How can a binder hold a surface where exposed hydrophobic side chains sit among arginines and lysines? The former favor close nonpolar cover, while the latter need water or polar partners. That was the problem posed by this site on chorismate mutase from Anaeromyxobacter, and the binder was a nanobody.

The target sequence: MRGIRGATQIDANSVLAMEDGVAELCHAINDANGITQDEIVWAIFTVTHDLDADFPARAARVKGGWDRVPMICSREVPVPGSLPRTVRVLAHVDSGTPADARHVYLRGAKVLRPDLHK

The starting nanobody: QVQLVESGGGLVQAGGSLTLSCVASGRTSDIVAAGWFRQAPGKEREFVAAIYFSNGSKNYADSVKGRFTISRDDAKNTVYLQMNSLKPEETAVYYCAAIAGYDDDDDDFYKVYWGQGTQVTVSS

Predicted starting complex, target first:
């Protein structure tokens, strides 16, 4: 079992932008780790306080291919100066492959971990 | 505790080049990554480029790949953005960002420091 972290930056506070950003993030997590949603035990999403138009878990379910994954959403800790319009995810994965987690940081969240994206 | 000062903005013709600089001062020893964002009028601040200090890994927005290059001079606490083949739609205020973090094992806790920005205007 391993924890997989992900983050992305949503283009705007809107349903469509949340769907696009979260779908990209979910697919990138699956691809980078060689997993399917059936290997995801649960996931928790956080959003920065400037994102309140939609639930990232809903976007993951309807556009991200995670329609059978148990998920909840929460607000992120509002540390001043934090990267705006950010969605983060922590996925608990149980796969038969003994591999290190490949964390995924997309779009503006790449500033946090530029070393992780190809 | 970290101050960032951008410079190098200005007016340039389409197809031209500019080099932006970002000088960090204060408690810079905790900075683990730096990057550039830009904000065009009426738009949200968007990612342009980033560099990770420990191994020099770089990342770019798709719209600037192959034209922009981020680099760092460790001795001067300075990060650069070389912008080539500039397009009018790249007119924006460009902001430097620095990521202060802890060691390799603490990648969920960070603070972002922002500069005040430098204007880049690309005329057609």
């Amino acid at each position: 079992m391993r924890g997989i972290r992900g983050a992305t930056q949503i283009d705007a506070n809107s349903v469509l932008a949340m769907e696009d950003g979260v779908a990209e993030l979910c697919h990138a997590i699956n691809d980078a780790n060689g997993i399917t949603q059936d290997e995801i035990v649960w996931a928790i999403f956080t959003v920065t306080h400037d994102l309140d138009a939609d639930f990232p878990a809903r976007a993951a379910r309807v556009k991200g291919g995670w329609d059978r994954v148990p998920m909840i959403c929460s607000r992120e800790v509002p540390v001043p100066g934090s990267l705006p319009r950010t969605v983060r995810v922590l996925a608990h994965v149980d796969s038969g492959t003994p591999a290190d987690a490949r964390h995924v940081y997309l779009r503006g969240a790449k500033v946090l971990r530029p070393d992780l994206h190809k | 505790q970290v101050q960032l000062v951008e410079s190098g903005g200005g007016l340039v013709q389409a197809g031209g080049s500019l080099t932006l600089s970002c000088v960090a001062s204060g408690r810079t020893s905790d900075i683990v990554a730096a990057g550039w964002f830009r904000q065009a009028p009426g738009k949200e601040r968007e990612f342009v480029a980033a560099i990770y200090f420990s191994n020099g890994s770089k990342n770019y927005a798709d719209s600037v790949k192959g034209r922009f290059t981020i680099s760092r001079d460790d001795a001067k606490n300075t990060v650069y953005l070389q912008m080539n083949s500039l397009k009018p739609e790249e007119t924006a205020v460009y902001y430097c960002a620095a990521i202060a973090g802890y060691d390799d094992d603490d990648d969920d806790f960070y603070k972002v420091y922002w500069g005040q920005g430098t204007q880049v205007t690309v005329s057609s």

All the structures and binding effects here were computed, and none was measured. Residues are numbered sequentially along each chain, not by an antibody scheme.

At the start, the binder's framework residues F37 and F47 rested against target V111 and its neighbors, and binder E44 paired with target R85. Binder A33 in CDR1, with A50, Y52 and N59 in CDR2, surrounded target P114. In CDR3, I99 and Y110 covered target L112, while D107 and D108 met the target's arginine cluster of R5, R88 and R113. Each design was made from the best one so far, which I'll call the parent sequence.

## Design 1

Y52L+N59R+I99L+Y110F sharply reduced predicted target engagement relative to the parent sequence. The original residues had touched the target from K110 to H117, with binder N59 hydrogen-bonding to both ends of that stretch. The variant could not be placed reliably, and no single edit could be blamed.

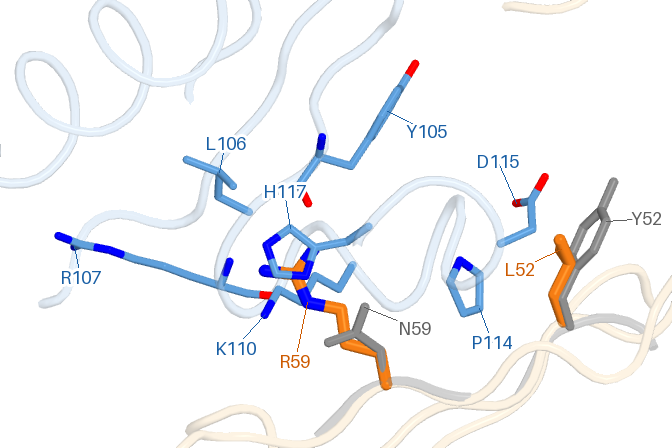
N59R and Y52L are laid onto the parent's pose near target K110, P114 and D115, with old side chains gray, new ones orange and target residues blue. In every panel, a dashed line is a polar contact in that particular model; a bond that most other predictions lack is treated as absent in the text.

## Design 2

What was modeled here was S57Y, and it appeared to impair binding severely. The small serine had rested against target D115. With tyrosine, no dependable pose emerged, so I can only infer that a bulky ring was hard to accommodate there.

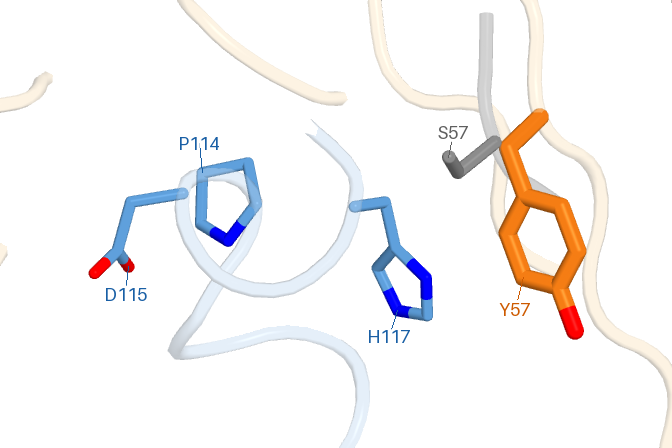
S57Y is shown with target P114, D115 and H117.

## Design 3

The predicted effect of A33L on affinity was strongly detrimental. The alanine's methyl group had lain against target P114, and the leucine variant found no convincing placement. Presumably this spot had room for only a small side chain.

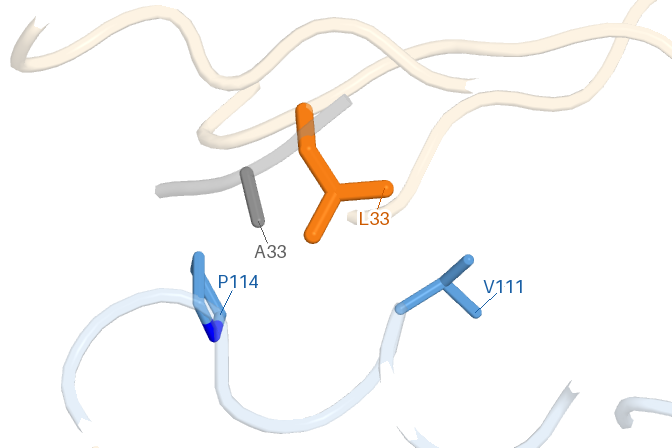
A33L is shown beside target V111 and P114.

## Design 4

It seemed that A33L+G35E+N59F+D107E left predicted affinity far lower. Although its pose was uncertain, this design repeated A33L, put a charge where binder G35 had grazed target V111, and removed the amide that bonded to target K110 and H117. A33L alone might have accounted for the loss.

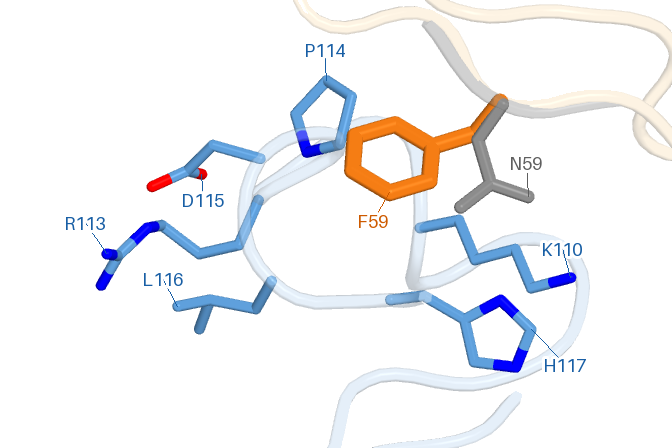
N59F is overlaid on the parent's pose near target K110, P114 and H117.

## Design 5

When I51M+S57W+N59W+I99L was modeled, the complex was greatly destabilized. Tryptophans replaced small polar residues that had faced target K110, P114 and D115. Crowding was a plausible cause, as with S57Y, but there was no trustworthy structure to confirm it.

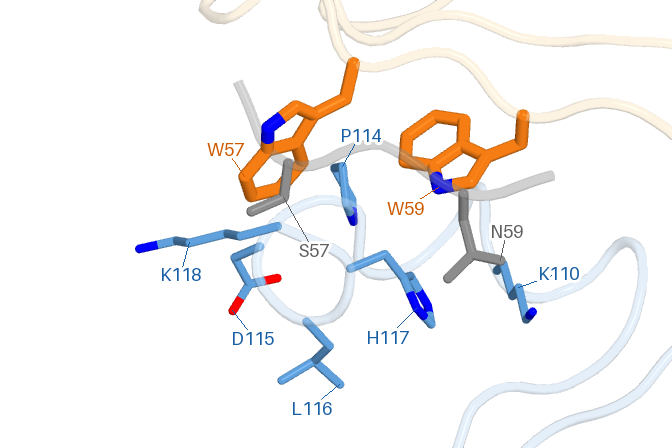
N59W and S57W are shown with target K110, P114, D115 and H117.

## Design 6

I'd call Y52S+D107P+V112I a predicted winner, and it became the parent sequence. Binder V112 had only brushed the target, whereas the longer isoleucine settled against target L83 and L112. Binder S52 kept the tyrosine's contacts with target P114 and D115, while P107 gave up salt bridges to target R5 and R113. Elsewhere, binder N55 gained a hydrogen bond to the backbone of target D115, and binder N59 lost its bond to target K110. Better hydrophobic cover may have outweighed the losses, though no edit was isolated.

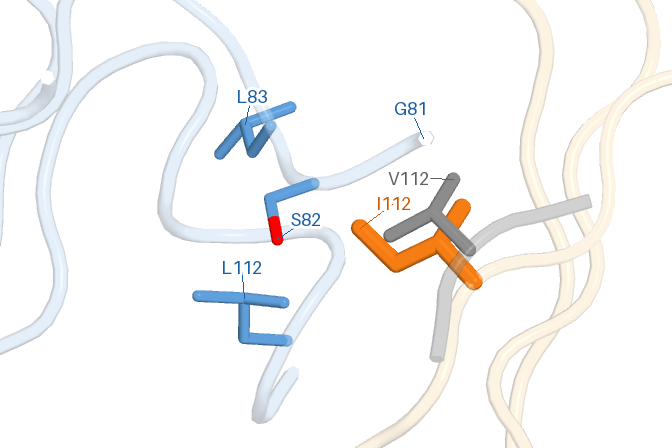
V112I is shown with target G81, S82, L83 and L112.

## Design 7

A33S+S52R+K111R improved predicted target engagement, and all three edits were carried forward. Binder S33 stayed against target P114 and added a hydrogen bond to the backbone of target V111, apparently fitting where leucine had not. Binder R52 lay along target P114 and D115, though near the like charge of target R113, and binder R111 merely grazed target V79. Binder N59 regained its bond to target K110 and added another to the backbone of target L116. These hydrogen bonds could explain the gain, although binder N55 let go of target D115.

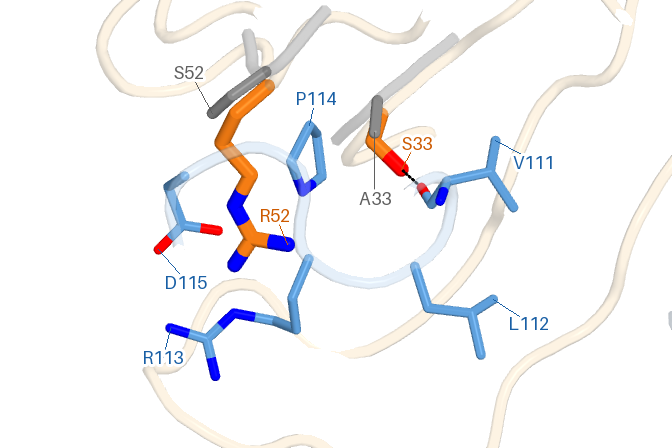
S52R and A33S are shown with target V111 through D115.

## Design 8

The edit modeled here was Y110H, and it appeared to impair binding. Both rings touched target L112, so the visible differences lay elsewhere. The binder gained hydrogen bonds to target Y105, P80 and G81 and lost others to target K110 and R113. This mixed exchange did not clearly explain the decline.

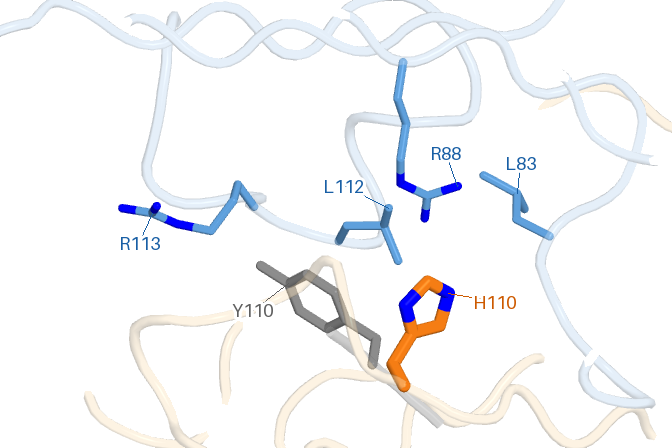
Y110H is shown with target L83, R88, L112 and R113.

## Design 9

For S57G+N59F+I99G, the expected effect on affinity was severely detrimental, and no reliable pose was found. The glycines removed side chains that had met target D115, V111 and L112, and phenylalanine could not supply the hydrogen bonds of binder N59. Any of these losses might have mattered.

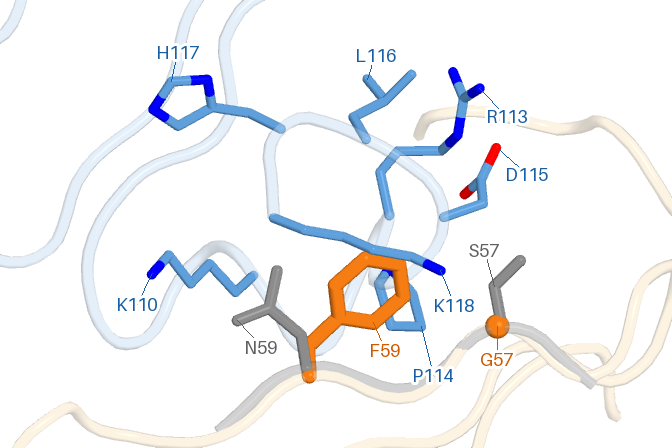
N59F and S57G are laid onto the parent's pose near target K110, P114, D115 and L116.

## Design 10

I99V, it seemed, left predicted affinity higher, and it joined the parent sequence. Valine touched target V111 and L112 just as isoleucine had, so the contacts offered no explanation. Perhaps the shorter side chain, still branched and nonpolar, fitted more comfortably.

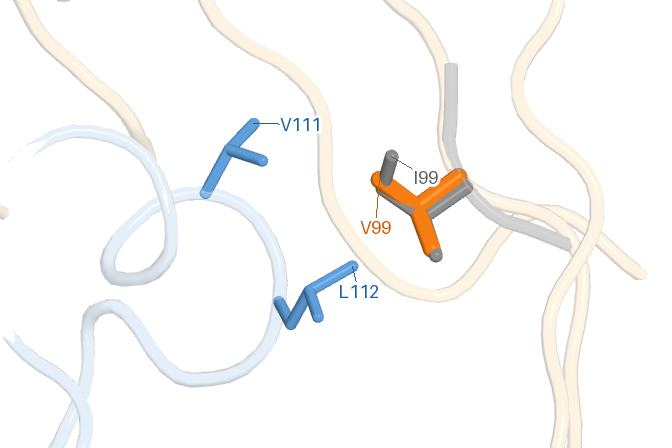
I99V is shown beside target V111 and L112.

## Design 11

When V99P+D106V+Y110E was modeled, the complex became much less stable. Binder P99 still met target V111 and L112, but V106 lost the aspartate's salt bridges to target R5 and R113, and E110 no longer covered target L112. The likely trouble was a double mismatch, with a nonpolar group offered to arginines and a charge offered to a leucine.

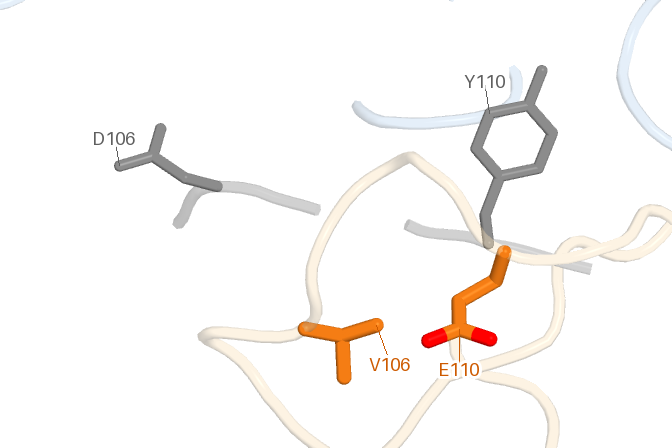
D106V and Y110E are shown with the old binder laid onto the new pose and no target residue near enough to draw.

## Design 12

I'd count S54K+N55D+K58T+Y110H a winner for predicted binding, and it became the parent sequence. The three CDR2 positions had little or no target contact before or after. Binder H110 kept hold of target L112, reached target S82 and hydrogen-bonded to the backbone of target L83. The backbone of binder Y60 gained a bond to target K110, while binder W114 left target G81 and L83. Remember that Y110H alone had lost ground in an earlier parent. Its value may have depended on the surrounding sequence, or the other edits may have supplied the gain.

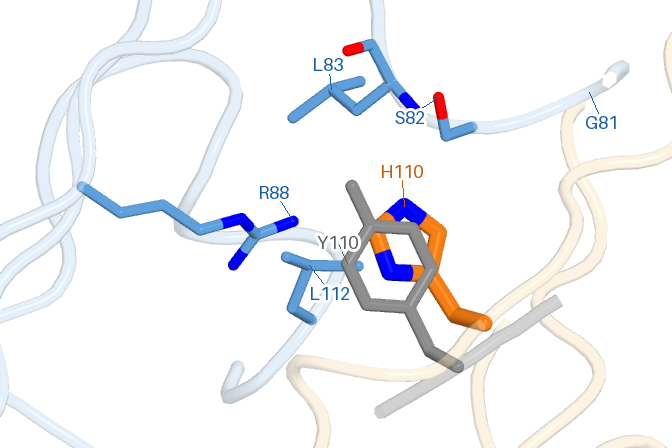
Y110H is shown with target G81, S82, L83, R88 and L112.

## Design 13

N59Q reduced predicted target engagement relative to the parent sequence. Glutamine kept the hydrogen bond to the backbone of target L116 and added one to that of P114, but lost the bond to target K110. The shorter amide was perhaps better placed for that lysine.

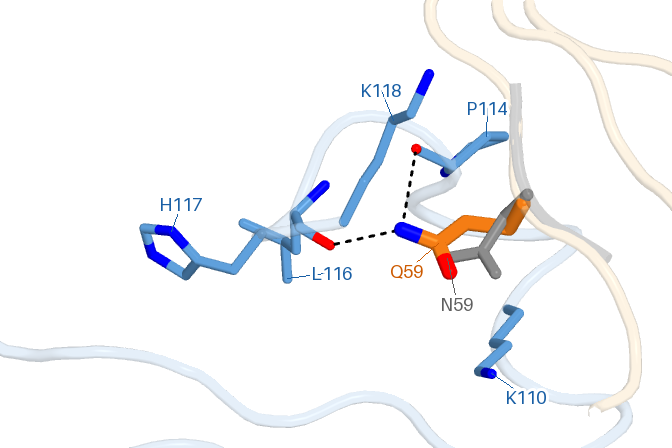
N59Q is shown with target K110, P114 and L116.

## Design 14

What was modeled in this case was S57D+D105E+R111I, and it appeared to leave binding about the same, so the parent sequence stayed. Binder D57 gained a salt bridge to target K118, while E105 lost one to target R113 and I111 loosened the contact with target V79. Gains and losses may have canceled.

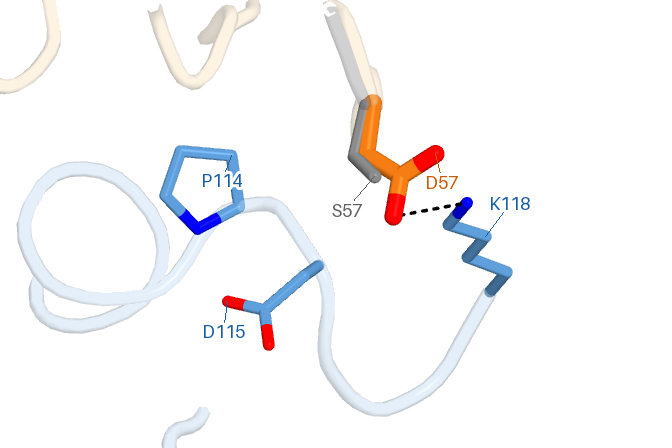
S57D is shown with target P114, D115 and K118.

## Design 15

The computed effect of I51K+R52Q+D106S on affinity was heavily detrimental. At target D115, binder Q52 made a hydrogen bond where arginine had made a salt bridge, and binder S106 lost the salt bridge to target R5. Binder position 51 remained marginal to the interface. Weaker charge pairing was a reasonable suspect, although the new lysine might also have disturbed the nanobody itself.

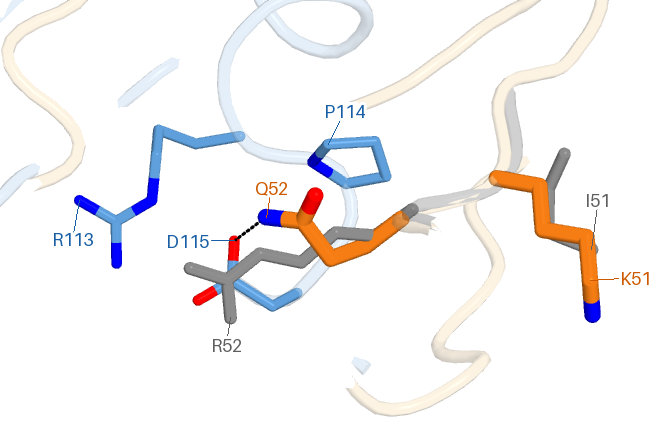
R52Q and I51K are shown with target R113, P114 and D115.

## Design 16

It seemed that I51L+S57R+T58V+H110N left expected affinity much lower. Binder R57 gained a hydrogen bond to the backbone of target D115, and positions 51 and 58 still only skimmed target P114. Binder N110, however, lost the histidine's hold on target S82, L83 and L112. That was the most conspicuous loss, though it was not tested separately.

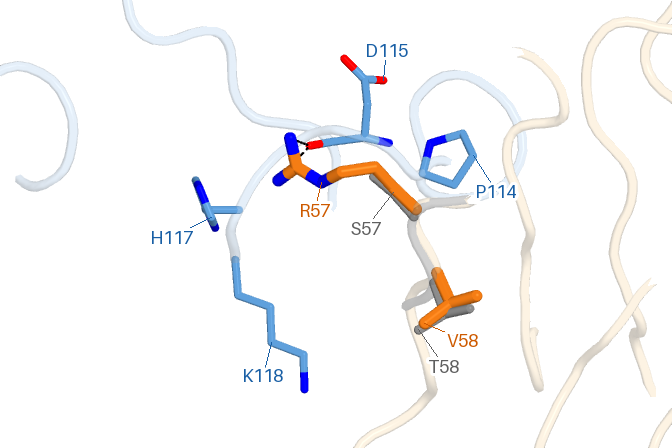
S57R and T58V are shown with target P114, D115, H117 and K118.

## Design 17

When D106W+D108L+H110Y+I112A was modeled, the complex was badly destabilized. Replacing the aspartates removed salt bridges to target R5 and R88, and binder A112 fell short of target L83. Binder Y110 preserved much of what histidine had done, so I suspect the lost charges and the shortened side chain more than the change of ring.

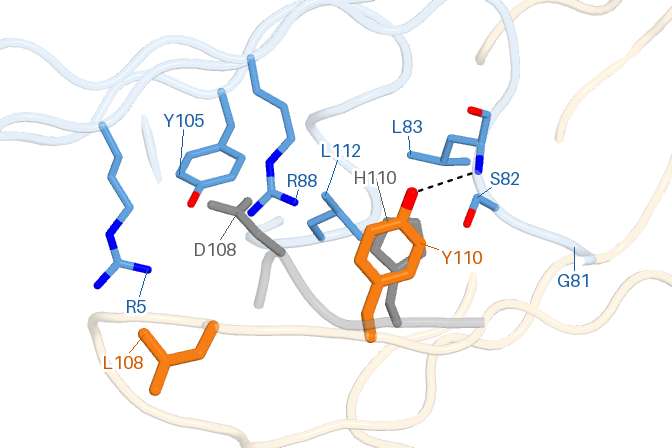
H110Y and D108L are shown with target R5, L83, R88, Y105 and L112.

## Design 18

I'd call N59Y+D104Y+D106E a loser by a wide margin for predicted binding. Binder Y59 still lay against target K110 and P114, but without the asparagine's hydrogen bonds. Binder E106 kept the salt bridge to target R5 with less packing, and Y104 scarcely reached target R113. The missing amide was a plausible cause, though the edits could not be separated.

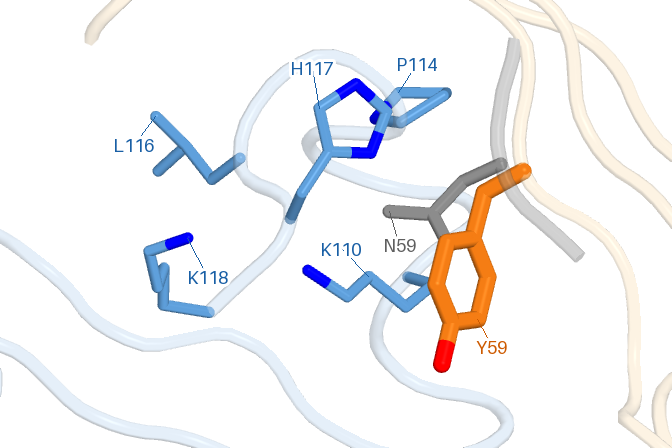
N59Y is shown with target K110, P114, L116 and H117.

## The final design

Design 12 was the best overall, with predicted binding far better than at the start. It carried A33S+Y52R+S54K+N55D+K58T+I99V+D107P+Y110H+K111R+V112I.

Its sequence: QVQLVESGGGLVQAGGSLTLSCVASGRTSDIVSAGWFRQAPGKEREFVAAIRFKDGSTNYADSVKGRFTISRDDAKNTVYLQMNSLKPEETAVYYCAAVAGYDDDDPDFHRIYWGQGTQVTVSS

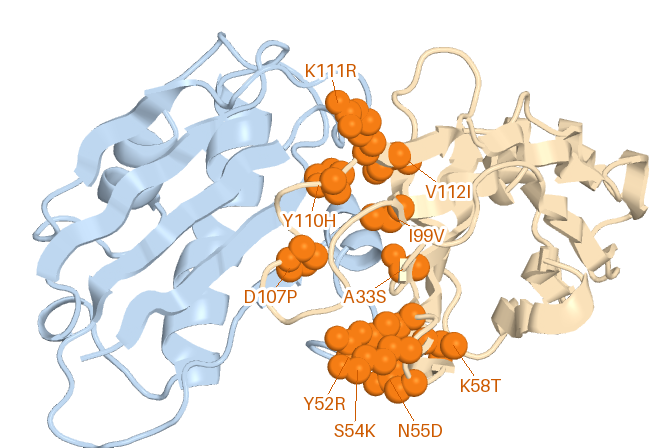
The whole final complex is shown with the target pale blue, the binder pale orange and the side chains that differ from the start as orange spheres.

So what did this target want from a binder? Over target L83, V111 and L112, the predictions favored fitted nonpolar cover from binder F37, F47, V99 and I112, together with a ring at binder position 110. For the target's arginines they favored acids: binder D105, D106 and D108 toward R5, R88 and R113, and binder E44 toward R85. Around target P114, they favored a small residue at binder position 33, an arginine at 52 paired with target D115, a compact polar residue at 57, and an asparagine at 59 bonded to target K110 and L116. Many of these preferences were inferred from grouped edits, and the framework contacts were never varied.

The predictions disfavored leucine at binder position 33, aromatic bulk at 57, and designs that lost the ring at 110. Every design that replaced binder N59, D106 or D108 was also predicted to bind worse, even when the only edit was from asparagine to glutamine.